# Recognition of a DinB family protein by a nanobody

An arginine projected from one of the helices of the target, a DinB family protein from Gammaproteobacteria. With its long hydrocarbon stem and positively charged tip, it combined two kinds of chemistry in one side chain.

Target sequence: MTDAVEAVIRGNLEAIDQCSAVLRCVSAEQYCAVSSPIISSSMGAHFRHILDIYRSIMLAFSLDLDESVLIDYDKRRRGAACETEQAVAKSEFVALRCWIQSVSDNLLTKTVRVKTEVTLEETEHVRLDSNLLRELTFASSHAVHHLAIISILARLQNICVDTNLGVAPATASYLRSADAS

Starting nanobody: EVQLQASGGGLVQAGGSLRLSCAASGRTSLINAMAWFRQAPGKEREFVTAIILDVGYTSYTDSVKGRFTISRDNAKNTVYLEMNSLKPEDTAVYYCATGLFFADDPEDSEKGVQYWGQGTQVTVSS

Co-folded model of the target and the binder:
């Protein structure tokens, strides 16, 4: 309903569509390839990270919402097929796109709690107050971060990708205004 | 909302075969994967097999690999579980499930489930 809600949904759909576009132009071998020593993880690992953040949000809104809503970003799918099977990742992004389009306005402003690790040298978790709209803004920013790494992996493998792959929204706006002048 | 209707359970002798089916209805556009879980008496529910519907990717728990086959009929929104060479330890209530993201790790397998069907009993006599 609000312009902010519509914009956040659009930003998430844009990030998801960038993921799907890359998945359409890489081979299964390229998906799993590692470009050591520059980057020690595959494209598949980065796509799984994107999917895991969105999955954590989606699971918090399961049918059993009588409990307080907690988004646990530290839950990870170790060994998930989406990391190694490109076709599985494609399918998960299609389902995610459908879910993002189906989320109602009243759910988007619902308060939630977020559990996340915040330090590097020790394990320290925090619980923070938030809402779904703010967490979807985080999710798309997180996706852009991984898409920037994925764009590097693609270029290292001589895969032609869109010049806007993994470019932050504010950077894209700057580049458009610079081109117009 | 998605409803799941499981059928095909029953009593069978060891070495025998059964075929389970699970039909999905309702908002089936929200379904990405369908799976079978089972719960033996006194045990926790465990993952058996899953299929990613649009691409046909399948996964199986080790104890059923080579004996069980999951398949799909997307026109009918139905999956099948062909169970061959049945053993007494396969005795359980079998549950059809659907969700967006499944893992075949026993500790995480149920977290991706959005909708459960009612269970169907499979009993394998010695």
């Amino acid at each position: 309903m609000t312009d902010a809600v519509e914009a956040v949904i659009r930003g998430n759909l844009e990030a998801i569509d960038q993921c799907s576009a890359v998945l359409r132009c890489v081979s299964a071998e390229q998906y799993c390839a590692v470009s050591s020593p520059i980057i020690s993880s595959s494209m598949g690992a980065h796509f799984r990270h994107i999917l895991d953040i969105y999955r954590s949000i989606m699971l918090a809104f399961s049918l059993d919402l009588d409990e307080s809503v907690l988004i646990d970003y530290d839950k990870r799918r170790r060994g998930a097929a989406c990391e190694t099977e490109q076709a599985v990742a494609k399918s998960e992004f299609v389902a995610l796109r459908c879910w993002i389009q189906s989320v109602s306005d009243n759910l988007l402003t619902k308060t939630v709690r977020v559990k996340t690790e915040v330090t590097l040298e020790e394990t320290e978790h925090v619980r923070l107050d938030s809402n779904l709209l703010r967490e979807l803004t985080f999710a798309s920013s997180h996706a852009v971060h991984h898409l920037a790494i994925i764009s590097i992996l693609a270029r290292l493998q001589n895969i032609c990708v869109d010049t806007n792959l993994g470019v932050a929204p504010a950077t894209a706006s700057y580049l458009r205004s610079a081109d117009a002048s | 909302e998605v409803q799941l209707q499981a059928s095909g359970g029953g009593l069978v002798q060891a070495g025998g075969s059964l075929r389970l089916s699970c039909a999905a209805s309702g908002r089936t556009s929200l379904i990405n994967a369908m799976a079978w879980f089972r719960q033996a008496p006194g045990k926790e529910r465990e993952f058996v097999t899953a299929i990613i519907l649009d691409v046909g990717y399948t996964s199986y728990t080790d104890s059923v690999k080579g004996r069980f086959t999951i398949s799909r009929d997307n026109a009918k929104n139905t999956v099948y579980l062909e169970m061959n060479s049945l053993k007494p330890e396969d005795t359980a209530v079998y549950y059809c499930a659907t969700g967006l993201f499944f893992a075949d790790d026993p500790e995480d397998s149920e977290k991706g489930v959005q909708y459960w069907g009612q269970g169907t009993q499979v009993t394998v006599s010695s």

All structures and binding outcomes described here were predicted by computation, and none came from an assay. A script chose the mutations, and each mutant was built on and compared with the incumbent, the best design so far. Mutations always refer to the nanobody, which is numbered sequentially rather than by an antibody scheme.

At the start, Phe101 in the nanobody's third binding loop, CDR3, rested against that arginine, Arg55, and against target Met58 and Glu92. Asn32 in CDR1 and Asp54 in CDR2 formed hydrogen bonds with target Ser91.

## Phenylalanine 102 to leucine, glycine 112 to phenylalanine

In CDR3, Phe102 had no stable contact, and Gly112 only grazed target Arg55 and Leu59. The mutant was predicted to bind much better and became the incumbent. Phe112 packed against both residues, while binder Asp104 gained a salt bridge to target Arg77. The ring probably covered nonpolar surface that glycine left bare, although Leu102 may also have contributed.

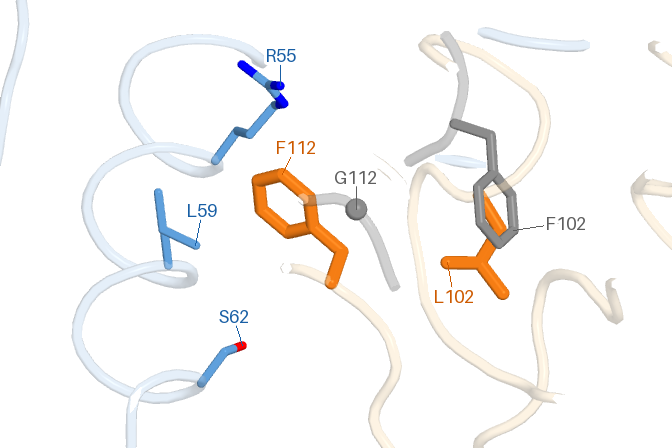
Glycine 112 to phenylalanine and phenylalanine 102 to leucine, with old side chains gray, new ones orange, and target Arg55, Leu59 and Ser62 blue. Here and below, any dashes link polar atoms that lie close in one sampled model; a bond that most other predictions lack is treated as absent in the text.

## Alanine 103 to glycine, aspartate 108 to alanine

Ala103 made no lasting contact, whereas Asp108 formed salt bridges with target Arg55 and Lys75. Predicted affinity decreased. Ala108 lay against target Leu59, but a methyl group was probably poor compensation for two charge pairs.

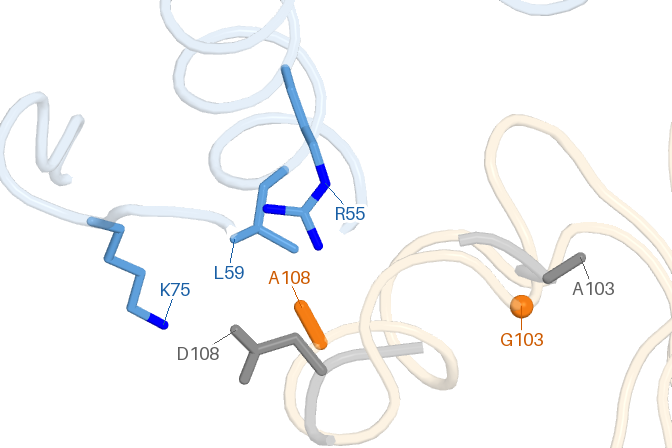
Aspartate 108 to alanine and alanine 103 to glycine, with target Arg55, Leu59 and Lys75.

## Valine 55 to isoleucine, tyrosine 57 to leucine, leucine 100 and aspartate 104 to phenylalanine

The binder's Val55 touched target Ala87, its Tyr57 met Ala81 and Val88, its Leu100 met Met58 and Ala95, and its Asp104 paired with Arg77. This mutant was predicted to bind much worse. Both new rings found places to pack, but Ile55 and Leu57 scarcely reached the target. The loosening of CDR2 and the missing salt bridge may have outweighed the added packing.

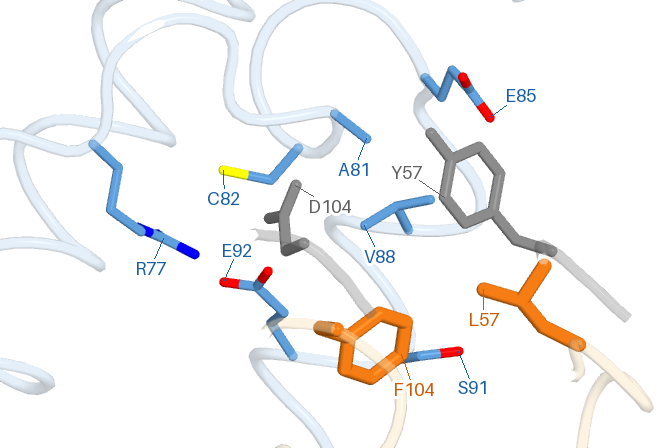
Aspartate 104 to phenylalanine and tyrosine 57 to leucine, with target residues including Arg77, Ala81, Val88 and Glu92.

## Aspartate 54 to serine, phenylalanine 112 to isoleucine

Asp54 hydrogen-bonded to target Ser91, and Phe112 covered target Arg55 and Leu59. Predicted affinity fell sharply. The shorter Ser54 only brushed its partner, and Ile112 kept the leucine contact alone. A branched side chain may have been unable to span what the flat ring had covered, though either loss could have mattered.

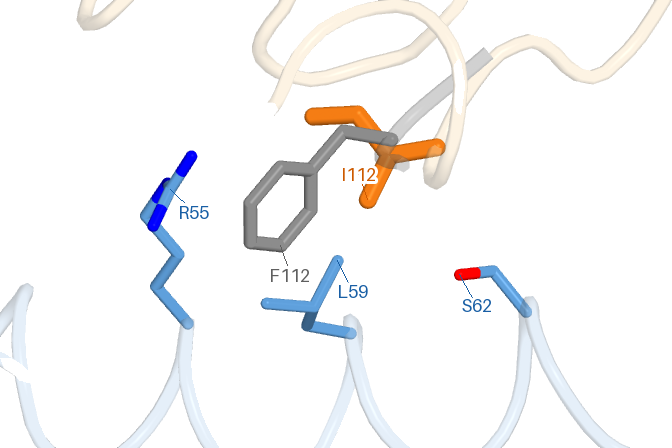
Phenylalanine 112 to isoleucine, with target Arg55, Leu59 and Ser62.

## Isoleucine 52 to tryptophan, aspartate 104 to phenylalanine, aspartate 105 and phenylalanine 112 to glutamine

Ile52 touched target Val88, the aspartates paired with target Arg77 and Arg55, and Phe112 lay across target Arg55 and Leu59. Binding was predicted to be much worse. No reliable binding arrangement emerged, so new contacts could not be assigned. Removing two charges and a well-seated ring together was a plausible cause.

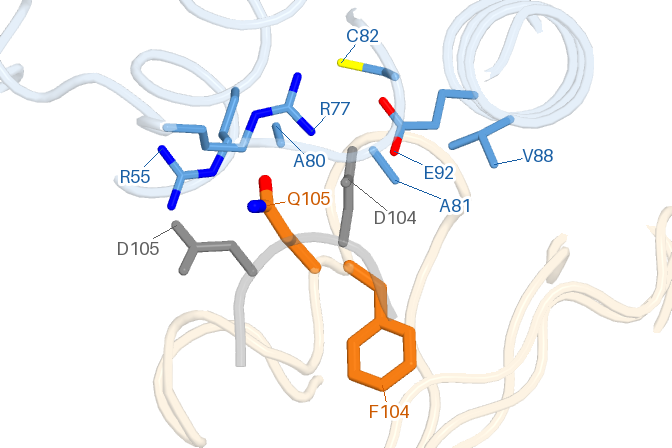
Aspartate 104 to phenylalanine and aspartate 105 to glutamine, overlaid on the incumbent's pose near target Arg55 and Arg77.

## Phenylalanine 101 to arginine, aspartate 104 to asparagine

Phe101 sat among target Arg55, Met58, Arg77 and Glu92, while Asp104 paired with Arg77. Predicted affinity decreased steeply, and the mutant could not be placed with confidence. Adding a positive charge and removing a negative one probably suited the two target arginines poorly.

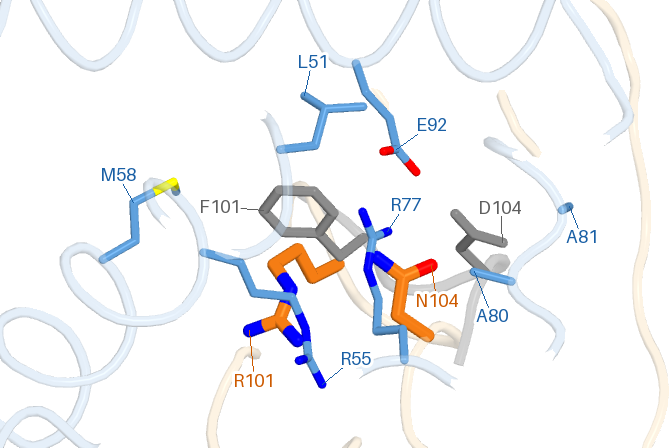
Aspartate 104 to asparagine and phenylalanine 101 to arginine, overlaid on the incumbent's pose near target Arg55, Met58, Arg77 and Glu92.

## Aspartate 54 to arginine, aspartate 105 to asparagine

Asp54 bonded to target Ser91, and Asp105 formed a salt bridge with target Arg55. The mutant was predicted to bind far worse, and its position on the target was uncertain. These mutations also made the nanobody more positive, a likely handicap at a site with several basic residues.

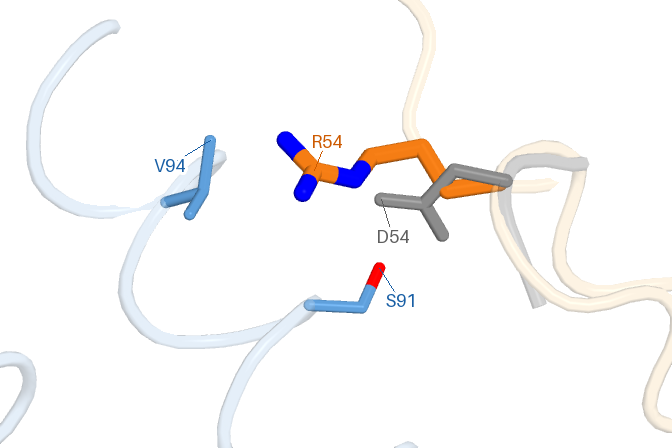
Aspartate 54 to arginine, overlaid on the incumbent's pose near target Ser91 and Val94.

## Tyrosine 57 to proline, phenylalanine 101 to serine

Tyr57 rested on target Ala81 and Val88, and Phe101 on the patch around target Met58. A large decrease in predicted affinity followed, with no dependable pose. The loss of two aromatic surfaces could account for it, and proline may also have distorted CDR2.

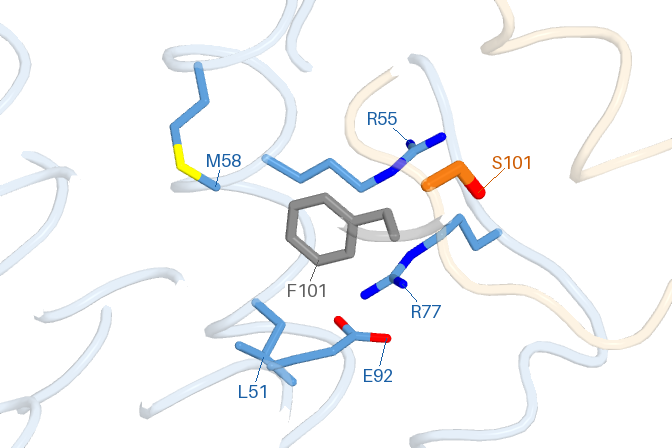
Phenylalanine 101 to serine, with target Leu51, Arg55, Met58, Arg77 and Glu92.

## Leucine 30 to isoleucine, alanine 103 to glycine, aspartate 104 to phenylalanine, proline 106 to serine

Of these four residues, only Asp104 held the target steadily, through contacts that included Arg77 and the backbone of Ala81 and Cys82. Predicted affinity increased greatly, and the mutant became the incumbent.

The nanobody shifted, forming backbone hydrogen bonds from Gly103 to target Glu92 and from Leu102 to target Arg55. Binder Leu100 reached target Cys98 and Trp99, while binder Phe101 largely withdrew and Phe104 had no stable contact. Glycine and the removal of proline may have freed CDR3 to settle differently, but no mutation was tested alone.

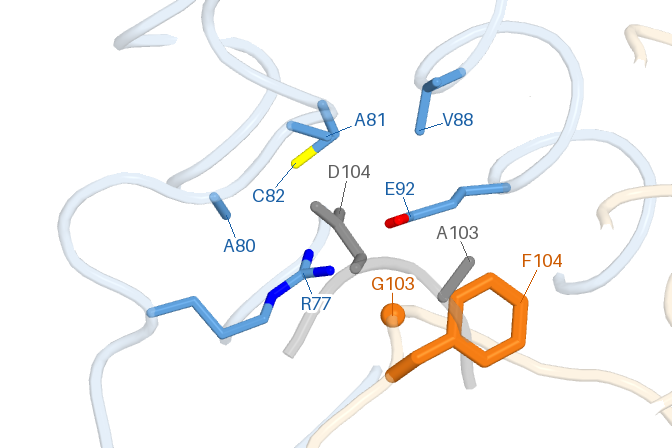
Aspartate 104 to phenylalanine and alanine 103 to glycine, with target residues including Arg77, Ala81, Cys82 and Glu92.

## Aspartate 54 to threonine, leucine 102 to glutamine

Asp54 still bonded to target Ser91, and Leu102 now nestled among target Arg55, Met58 and Glu92. The mutant was predicted to bind much worse and had no well-defined pose. Glutamine's polar amide may have been costly to bury where leucine had fitted, though threonine could have shared the blame.

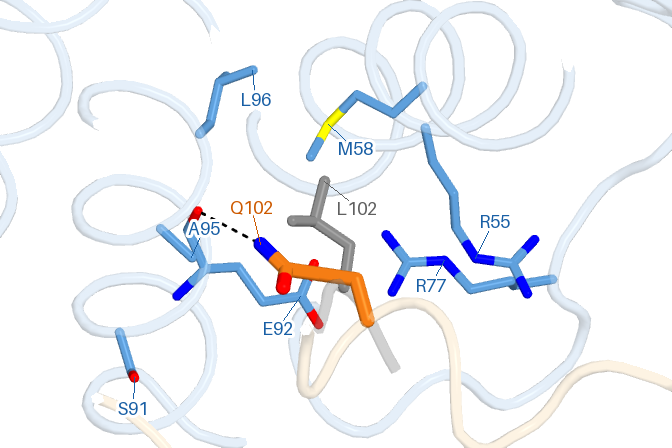
Leucine 102 to glutamine, with target residues including Arg55, Met58 and Glu92.

## Phenylalanine 101 to leucine, aspartate 105 to serine

Phe101 only skimmed target Glu92 and Ala95, whereas Asp105 paired with target Arg55. Predicted affinity dropped markedly. Leu101 packed against target Met58 and Ala95, but Ser105 could not keep the salt bridge, and binder Leu102 lost its hold on target Arg55 and Met58. The new packing apparently did not repay the losses around the arginine.

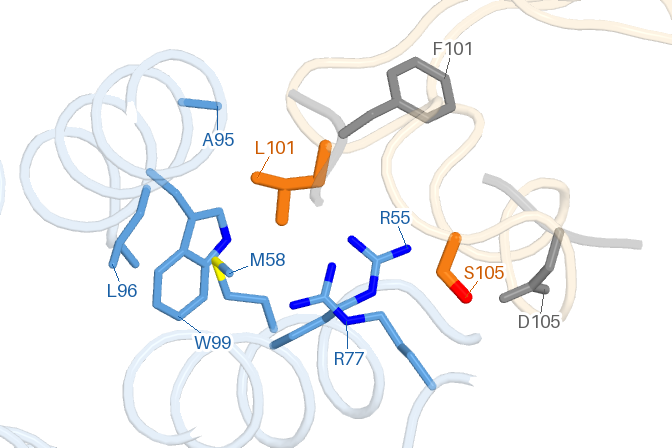
Phenylalanine 101 to leucine and aspartate 105 to serine, with target residues including Arg55, Met58 and Ala95.

## Aspartate 54 to leucine, leucine 100 to isoleucine

Asp54 bonded to target Ser91, and Leu100 lay against target Ala95, Cys98 and Trp99. The prediction was for much worse binding. Ile100 kept all three neighbors, while Leu54 lost the hydrogen bond and merely grazed target Val94. The contacts pointed toward position 54, without excluding a cost from isoleucine's different branching.

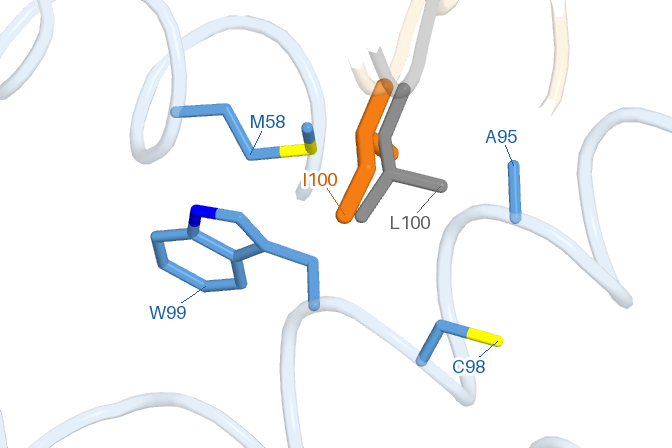
Leucine 100 to isoleucine, with target Met58, Ala95, Cys98 and Trp99.

## Serine 29 to methionine; aspartate 54, glutamate 107 and aspartate 108 to tyrosine

Ser29 and Glu107 lightly touched target Cys98 and Lys75, respectively. Asp54 bonded to target Ser91, and Asp108 bridged target Arg55 and Lys75. Predicted affinity decreased greatly, and no trustworthy pose was found. Exchanging three carboxylates for bulky rings probably eroded the charge match with the target.

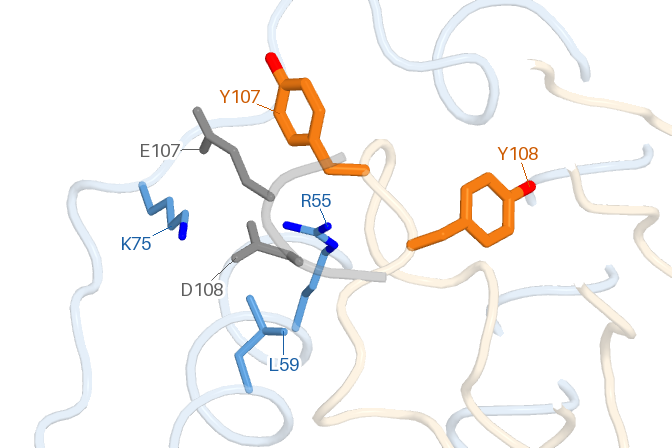
Aspartate 108 and glutamate 107 to tyrosine, overlaid on the incumbent's pose near target Arg55, Leu59 and Lys75.

## Serine 29 to valine, serine 109 to valine

Ser29 in CDR1 brushed target Cys98, and Ser109 in CDR3 had no regular partner. The mutant was predicted to bind better and became the incumbent. Neither valine contacted the target steadily. Binder Ile30 now met target Cys98, and target Ser91 engaged binder Asn32 and Ile52 while losing its bond to Asp54. The benefit may have been indirect, since the valines' own contacts did not explain it.

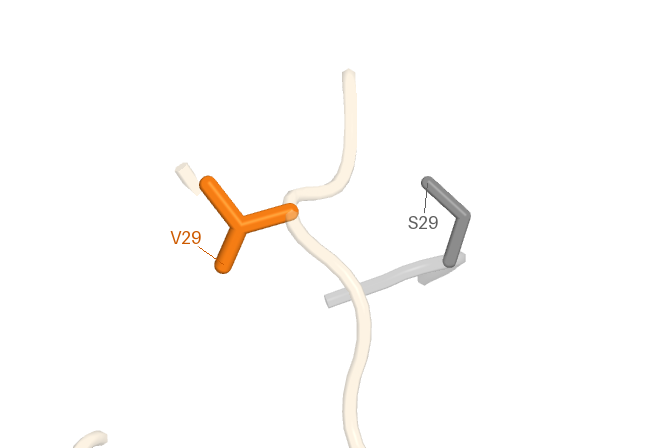
Serine 29 to valine, with the previous binder overlaid on the new pose and no target residue close enough to draw.

## Leucine 102 to tyrosine, phenylalanine 112 to proline

Leu102 and Phe112 both pressed against target Arg55 and Met58. This mutant was predicted to bind far worse. The nanobody moved, leaving Tyr102 without stable contact and Pro112 only just reaching target Arg55 and Leu59. Tyrosine may have been too large for leucine's place, and proline too compact to replace the aromatic ring.

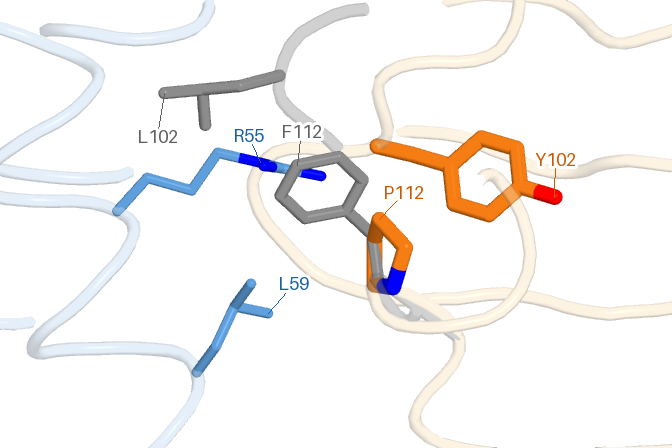
Leucine 102 to tyrosine and phenylalanine 112 to proline near target Arg55 and Leu59, with the incumbent overlaid on the new pose.

## Phenylalanine 101 to leucine, aspartate 108 to leucine

Phe101 made glancing contact with target Glu92 and Ala95, while Asp108 paired with target Arg55 and Lys75. Predicted affinity fell steeply. Leu101 remained marginal, and Leu108 packed against both basic residues without offering a countercharge. The lost salt bridges were the likeliest cause.

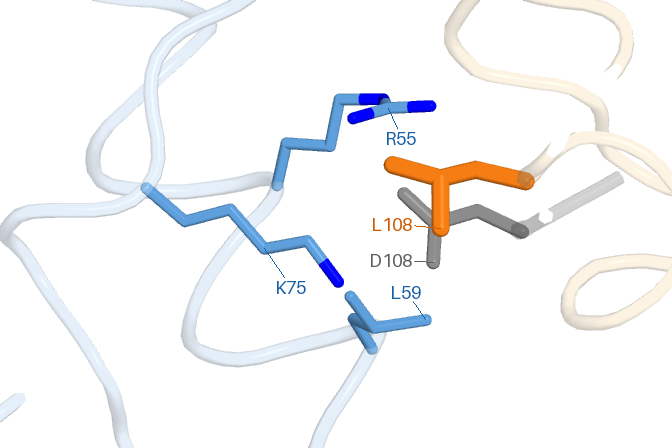
Aspartate 108 to leucine, with target Arg55, Leu59 and Lys75.

## Isoleucine 52 and leucine 100 to valine, phenylalanine 101 to leucine, aspartate 108 to tyrosine

Ile52 touched target Val88 and Ser91, and Leu100 spanned target Ala95, Cys98 and Trp99. Phe101 was peripheral, and Asp108 held its two salt bridges. The mutant was predicted to bind much worse. Val52 and Leu101 hardly met the target, Val100 kept only Ala95, and Tyr108 hydrogen-bonded to target Lys75. Shorter reach and lost charge probably both counted.

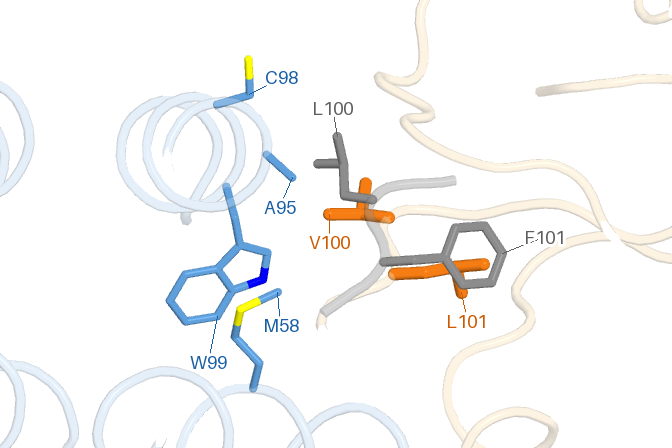
Leucine 100 to valine and phenylalanine 101 to leucine, with target Met58, Ala95, Cys98 and Trp99.

## The final design and the target's preferences

The best design was the mutant that introduced Val29 and Val109, having inherited Ile30, Leu102, Gly103, Phe104, Ser106 and Phe112. It was predicted to bind much better than the starting nanobody, with a confidently modelled interface.

Final sequence: EVQLQASGGGLVQAGGSLRLSCAASGRTVIINAMAWFRQAPGKEREFVTAIILDVGYTSYTDSVKGRFTISRDNAKNTVYLEMNSLKPEDTAVYYCATGLFLGFDSEDVEKFVQYWGQGTQVTVSS

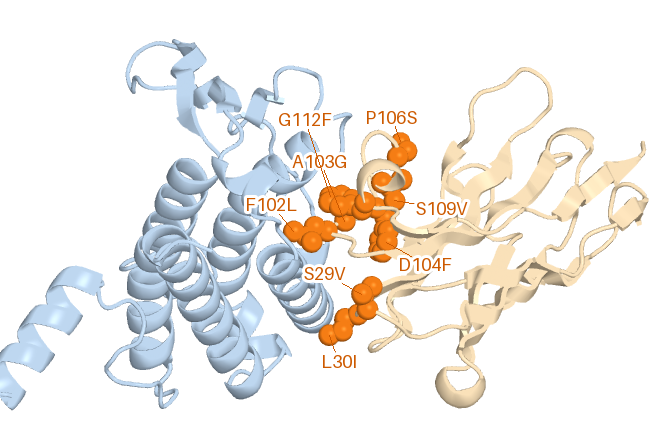
The final complex, with the target pale blue, the nanobody pale orange, and side chains that differ from the start as orange spheres.

The predictions favored a binder that engaged both the stem and the tip of target Arg55. Leucine at 102 and phenylalanine at 112 packed against it and target Met58, while aspartates at 105 and 108 met its charge, the latter also pairing with target Lys75. Glycine at 103 accompanied a CDR3 whose backbone bonded to target Arg55 and Glu92.

Around this core, the favored design placed Leu100 on target Ala95, Cys98 and Trp99. Its Ile30, Ile52, Val55 and Tyr57 supplied further nonpolar packing, and its Asn32 offered target Ser91 a polar partner. Aspartate remained the safest choice at 54, since every mutant replacing it fared much worse, although its hydrogen bond was absent from the final model.

Because mutations always came in groups, these preferences were inferences. Taken together, the predictions argued against adding positive charge, neutralizing binder positions 105 or 108, shortening the nonpolar contact residues, or replacing Leu102 or Phe112.